Client: The target is a transcriptional regulator from Nocardia tengchongensis: MPSPFARRLNTLFDQWEHRQGRSLSNADFCRQLAARGHPVSKPYLSQLRYGRRANPAPVLASAMAEFFGMERDHFSHPSAPDAPDPATLATQFSTPGLRRLVATATGLSTESLDLLADIAARLRRSEDLPPDDRSAQP
The starting nanobody is: QVQLVESGGGLVQPGGSLRLSCVASGFTLRIDNVNWFRQAPGKEREFVAGVSVGGIYTYYADSVKGRFTVSRDDAKNTVYLQMNSLKPEDTGVYYCKRNSFYSPEPLWGQGTQVTVSS

Structure prediction before any mutation:
Amino acid sequence: MPSPFARRLNTLFDQWEHRQGRSLSNADFCRQLAARGHPVSKPYLSQLRYGRRANPAPVLASAMAEFFGMERDHFSHPSAPDAPDPATLATQFSTPGLRRLVATATGLSTESLDLLADIAARLRRSEDLPPDDRSAQP
Amino acid sequence: QVQLVESGGGLVQPGGSLRLSCVASGFTLRIDNVNWFRQAPGKEREFVAGVSVGGIYTYYADSVKGRFTVSRDDAKNTVYLQMNSLKPEDTGVYYCKRNSFYSPEPLWGQGTQVTVSS
């Protein structure tokens, strides 16, 4: 289950690349956090970014926000602006694509189907659509 | 096998144009952000241009704004980089990189050489 934390964190990694002009690896991020007094292992960071862990310690979440130049409570905001422009979102709906998605998903494992649902939930938020019930499950 | 393959590089004179392609195989690119990077000999890879899911946002390094255009064609599982008004400082190996919330580790292509020289 991807959390808002994972989505927000991964968005910040992508945006950092645009701003800083270079790639930000998990190893580099861990080194940067450790240099600022907040050691984090690469496996733990990976679990956060895959959404397999949520609720990092508030001190750690604040340190991550500060690294990216955000407010210390960036990850605590339920309405953080990660949605695309609403006018652009209105153009993206397609019913034939739903039929194709179902056909393509047939036969996938339960874990794979959960991942697809997580992708759809993330796309819904970026498209400024209401969340579905599956994104709220533990 | 999951991979990105760049193509379209070559030798071009200053002021010329090239169009690079980045084709994904083994996965669907449609739900990923894609960034282009380049690397000159002896230098770090530097960001060039990026395109978000759905093509909604595009981003450019200051050095290429107004000359380069990034785009995507999700039906072809491909991202493009149109490079116009090329300069010798654009010389390097160009890589595409996928950013995805399912694979926070980067997936890089093998690169395509672009050489801008008289």

Consultant: All structures and binding outcomes here are predictions, with no affinity measurements behind them.

Client: Numbering each chain sequentially, what do the nanobody edits N99Q and P104I do?

Consultant: Computed binding goes down sharply. In CDR3, Asn99 hydrogen-bonds to target Asp14 and Glu17, while Pro104 rests against target Arg49 and Tyr50. The mutant has no reliable pose. A longer amide may misplace those bonds, or losing proline may loosen the loop.

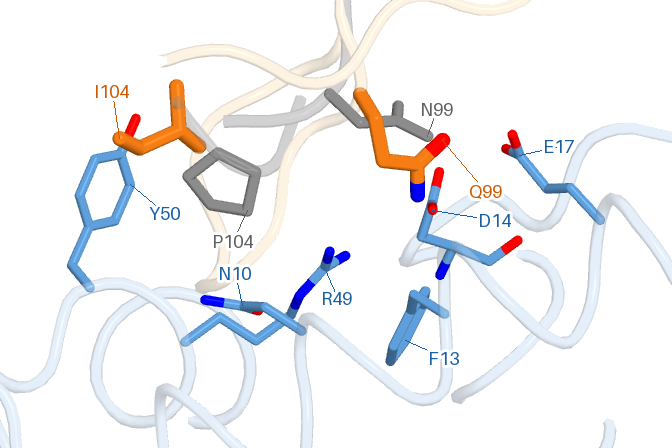
N99Q and P104I near target Asp14, Glu17, Arg49 and Tyr50, with old side chains gray, new ones orange and target residues blue. Each close-up shows one of several predicted models, with close polar atoms joined by dashes; the text goes by what most predictions agree on, which may be fewer bonds.

Client: What about I31N and S52D on the starting design?

Consultant: This mutant ranks higher and becomes the template for further edits. Neither old residue contacts the target steadily. The pose shifts, with Asn31 in CDR1 grazing target Ala87 and Asp52 in CDR2 near the like-charged target Asp14. These contacts don't explain the gain.

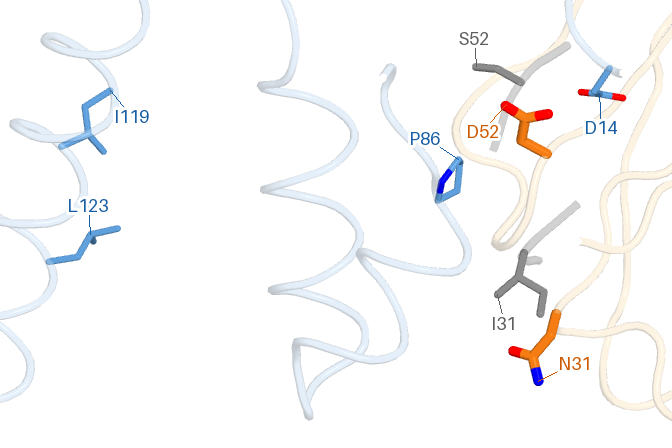
I31N and S52D, with target Asp14 and Pro86.

Client: And K97P with S103R?

Consultant: It is predicted to bind far worse. In CDR3, Lys97 forms a salt bridge with target Glu17 and a hydrogen bond with target Ser23; Ser103 only brushes target Tyr50. No dependable pose remains, plausibly because proline cannot replace lysine's charge.

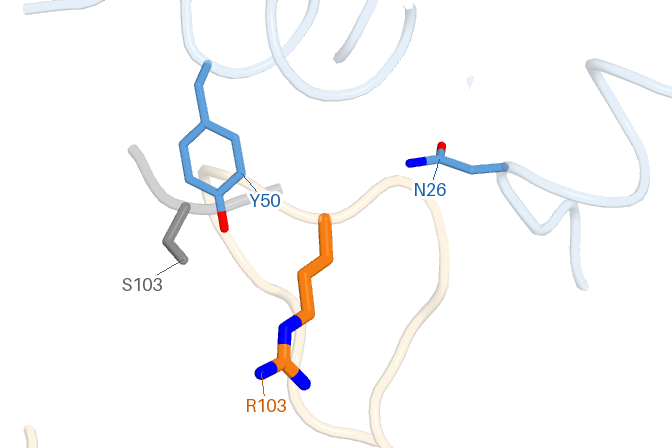
S103R, with target Asn26 and Tyr50.

Client: How do I56R and F101L fare?

Consultant: Computed binding goes up, making this the template. In CDR2, Ile56 lies against target Ala103, whereas Arg56 just reaches target Asp133. Leu101 in CDR3 keeps phenylalanine's contact with target Thr11 and adds a backbone hydrogen bond to target Asn10. As the pose shifts, binder Asn99 settles against target Asp14, and binder Lys97 loses its bond to target Ser23. A closer fit along the target helix may help, but neither edit is isolated.

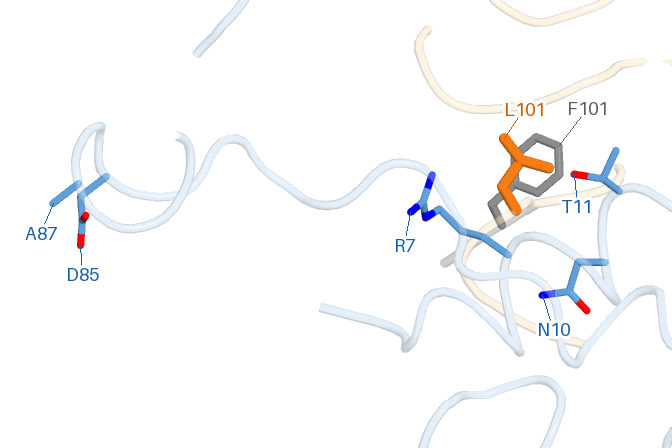
F101L, with target Arg7, Asn10 and Thr11.

Client: What happens with N35L and R56F?

Consultant: The mutant ranks far lower. Asn35 in CDR1 hydrogen-bonds to target Asp14, Glu17 and His18, which leucine's side chain cannot do. That seems likelier to explain the lack of a credible pose than losing Arg56's marginal contact.

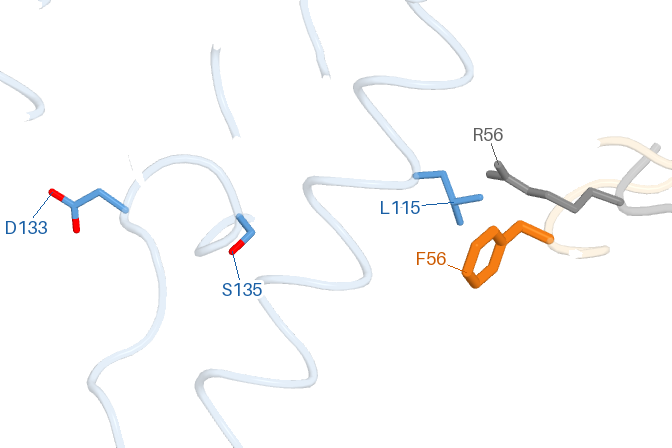
R56F, with target Leu115, Asp133 and Ser135.

Client: Y59F and N99Y?

Consultant: That pair is computed to be very unfavorable, with no trustworthy pose. Tyr59 in CDR2 hydrogen-bonds to target Gln15 and leans on target His18; phenylalanine lacks its hydroxyl. Tyrosine at 99 may be too bulky to fit where asparagine bonds to target Asp14 and Glu17.

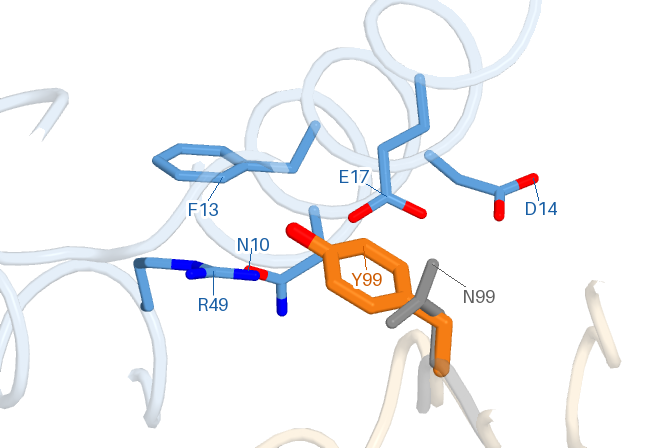
N99Y, with target Phe13, Asp14 and Glu17.

Client: How about L101S with Y102M?

Consultant: Computed binding goes down steeply. The pose moves, and Ser101 only skims target Pro2 and Asn10, without leucine's packing or backbone bond. Tyr102 sits against target Pro2, but Met102 finds no steady partner. This part of CDR3 apparently loses its hold.

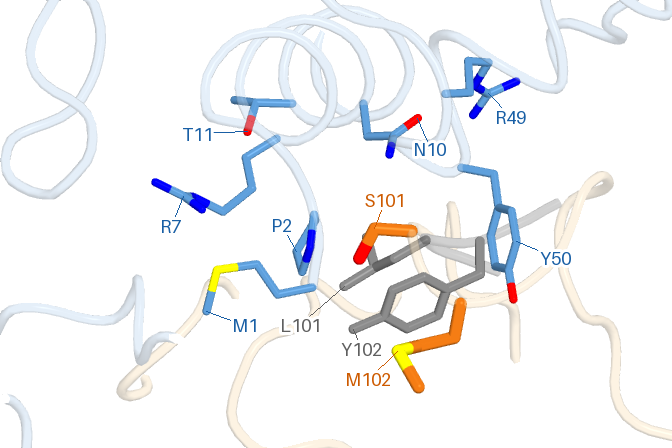
L101S and Y102M, with target Pro2, Asn10 and Thr11.

Client: And N35D with Y102N?

Consultant: It is predicted to bind much worse and cannot be placed reliably. Aspartate keeps Asn35's shape but brings negative charge beside target Asp14 and Glu17, so repulsion is plausible. Asn102 also lacks the ring that meets target Pro2.

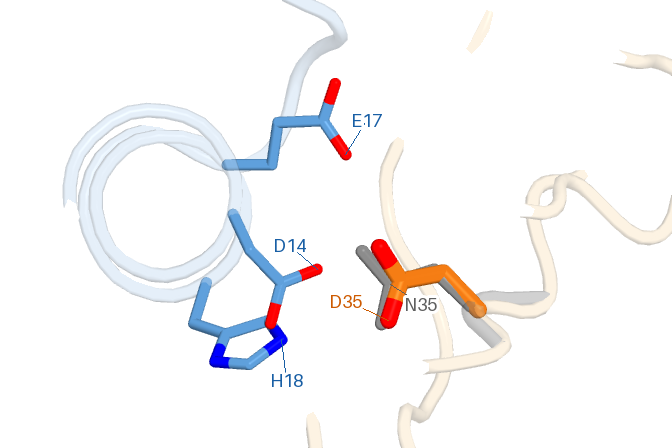
N35D, with target Asp14, Glu17 and His18.

Client: What do N33D and R56L give?

Consultant: A far lower-ranking mutant with an uncertain pose. Asn33 in CDR1 sits against target Asp14 and hydrogen-bonds to it, so aspartate would probably be repelled. Leu56 also removes a positive charge near target Asp133.

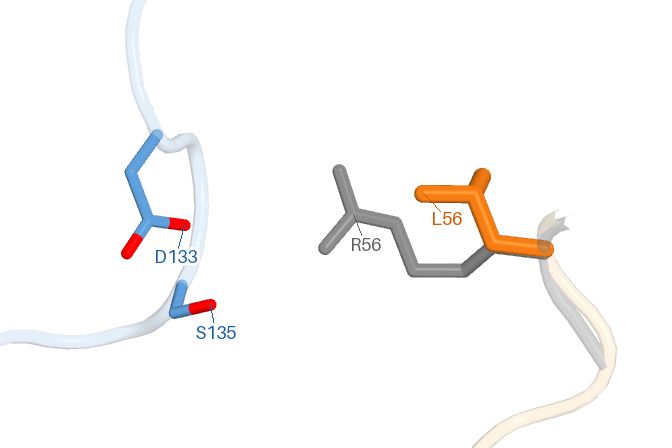
R56L, with target Asp133 and Ser135.

Client: N33H together with K97V?

Consultant: Computed binding goes down a long way, and no clear pose emerges. Valine cannot form Lys97's salt bridge with target Glu17, and histidine may fit target Asp14 less well than Asn33 does. Either could be responsible.

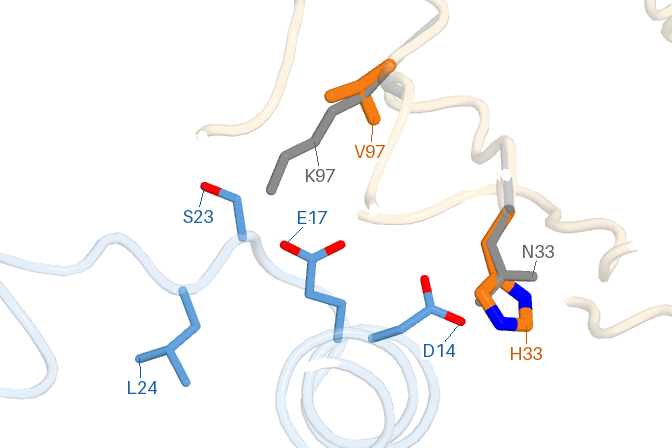
N33H and K97V, with target Asp14 and Glu17.

Client: Where do Y59L and K97Y land?

Consultant: They rank far lower than the template, without a convincing pose. Leu59 gives up the ring and hydroxyl that meet target His18 and Gln15. Tyr97 can hydrogen-bond, but offers target Glu17 no positive charge.

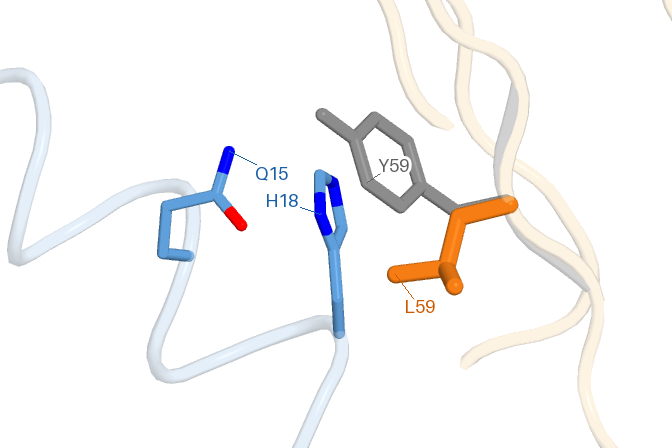
Y59L, with target Gln15 and His18.

Client: What about S100V and Y102F?

Consultant: The mutant is predicted to bind far worse, with no secure placement. Ser100 hardly meets target Asn10, and phenylalanine could seemingly cover target Pro2 as Tyr102 does, so the contacts explain little. Branched valine might distort the loop, or the hydroxyl might matter.

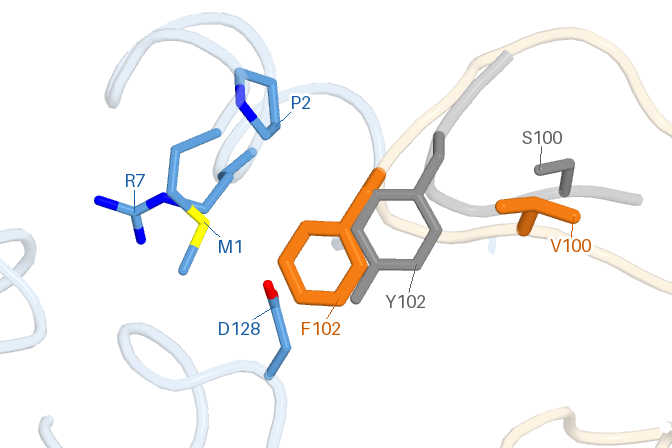
S100V and Y102F, with target Pro2 and Arg7.

Client: And Y102F paired with L101F?

Consultant: This is computed to be strongly unfavorable. The template's contacts here, with target Pro2, Asn10 and Thr11, give way to an unreliable pose. Since earlier designs tolerate Phe101, suspicion falls on losing Tyr102's hydroxyl, though Y102F is not isolated.

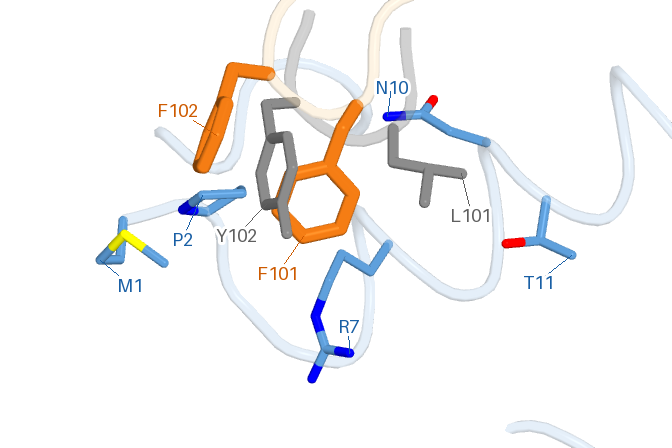
L101F and Y102F, with target Pro2, Asn10 and Thr11.

Client: What follows from Y102R and P104L?

Consultant: Computed binding goes down heavily, leaving the pose unresolved. The edits remove rings that lie against target Pro2, Arg49 and Tyr50. Arg102 may also be repelled by target Arg7.

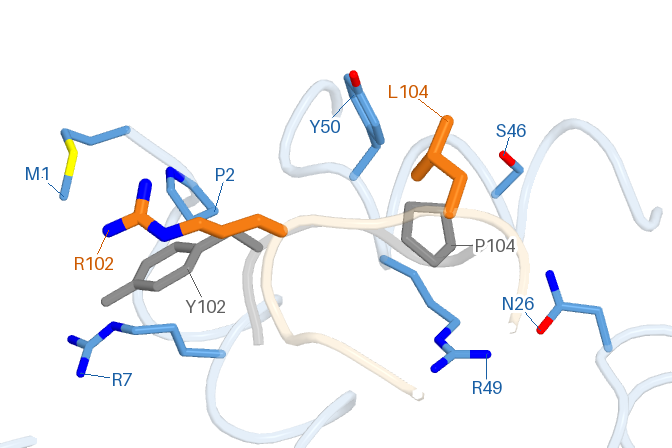
Y102R and P104L, with target Pro2, Arg7, Arg49 and Tyr50.

Client: How do P104W and E105S compare?

Consultant: This mutant is predicted to bind better and becomes the template. Where Pro104 meets target Arg49 and Tyr50, Trp104 lies against target Asn10 and Arg49, forming a backbone-to-backbone hydrogen bond with the latter. In the shifted pose, binder Ser103 bonds to the backbone of target Tyr50. Binder Phe37, Asn99 and Leu101 lose packing against target Ser23, Asp14 and Thr11, respectively. Position 105 has no steady contact before or after, so tryptophan's broad ring is the likelier contributor, although removing glutamate's charge could matter too.

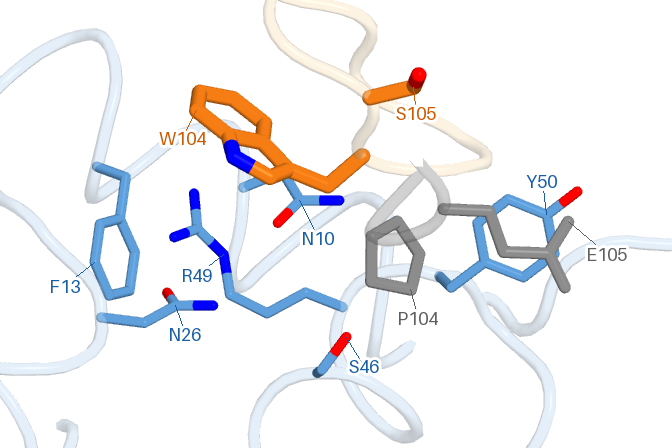
P104W and E105S, with target Asn10, Arg49 and Tyr50.

Client: And K97L with S100P?

Consultant: It ranks much lower and lacks a dependable pose. Leucine forfeits the salt bridge to target Glu17. Proline may also bend CDR3 where Ser100 brushes target Asn10.

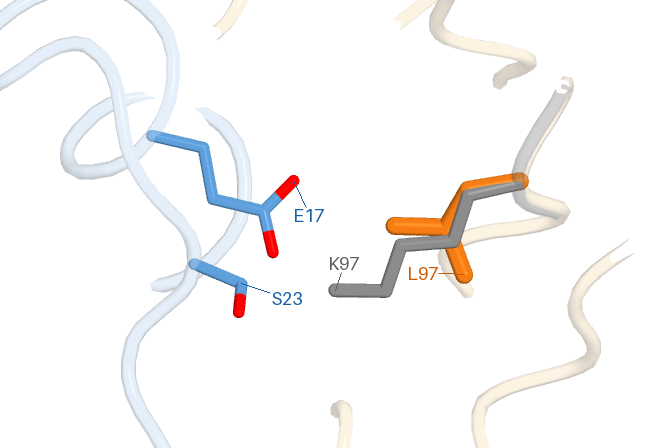
K97L, with target Glu17 and Ser23.

Client: Which design is best overall?

Consultant: The template carrying I31N, S52D, I56R, F101L, P104W and E105S. It is predicted to bind far better than the start, with moderate confidence in its interface: QVQLVESGGGLVQPGGSLRLSCVASGFTLRNDNVNWFRQAPGKEREFVAGVDVGGRYTYYADSVKGRFTVSRDDAKNTVYLQMNSLKPEDTGVYYCKRNSLYSWSPLWGQGTQVTVSS

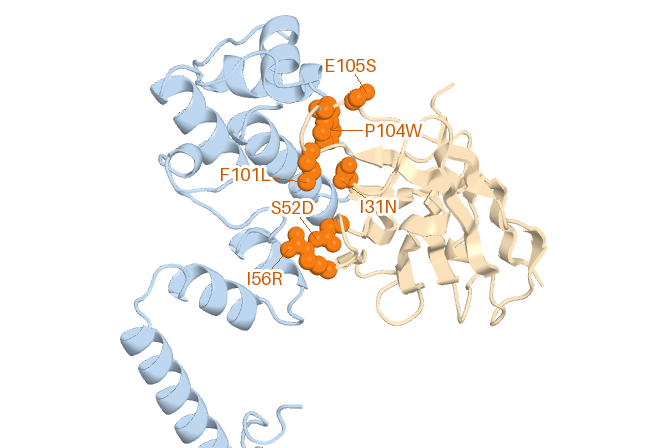
The final complex, with the target pale blue, the binder pale orange and side chains that differ from the start as orange spheres.

Client: So what does this target want from a binder?

Consultant: The predictions favor polar partners for the target helix bearing Asp14, Glu17 and His18: short, neutral amides at binder positions 33, 35 and 99, and a positive lysine at 97. Aromatic rings surround them, with binder Phe37 against target Glu17 and Arg22, Phe47 against target His18 and Gly21, Tyr57 against target Pro84, and Tyr59 against target Gln15 and His18.

In CDR3, they favor Leu101 at target Asn10, Tyr102 against target Pro2 and Arg7, and Ser103 and Trp104 bonding to the target backbone at Tyr50 and Arg49.

They argue against acidic, hydrophobic or larger replacements for the three asparagines, uncharged residues at 97, and replacing Tyr59 or Tyr102. Because every mutant carries two edits, each single-position preference remains an inference.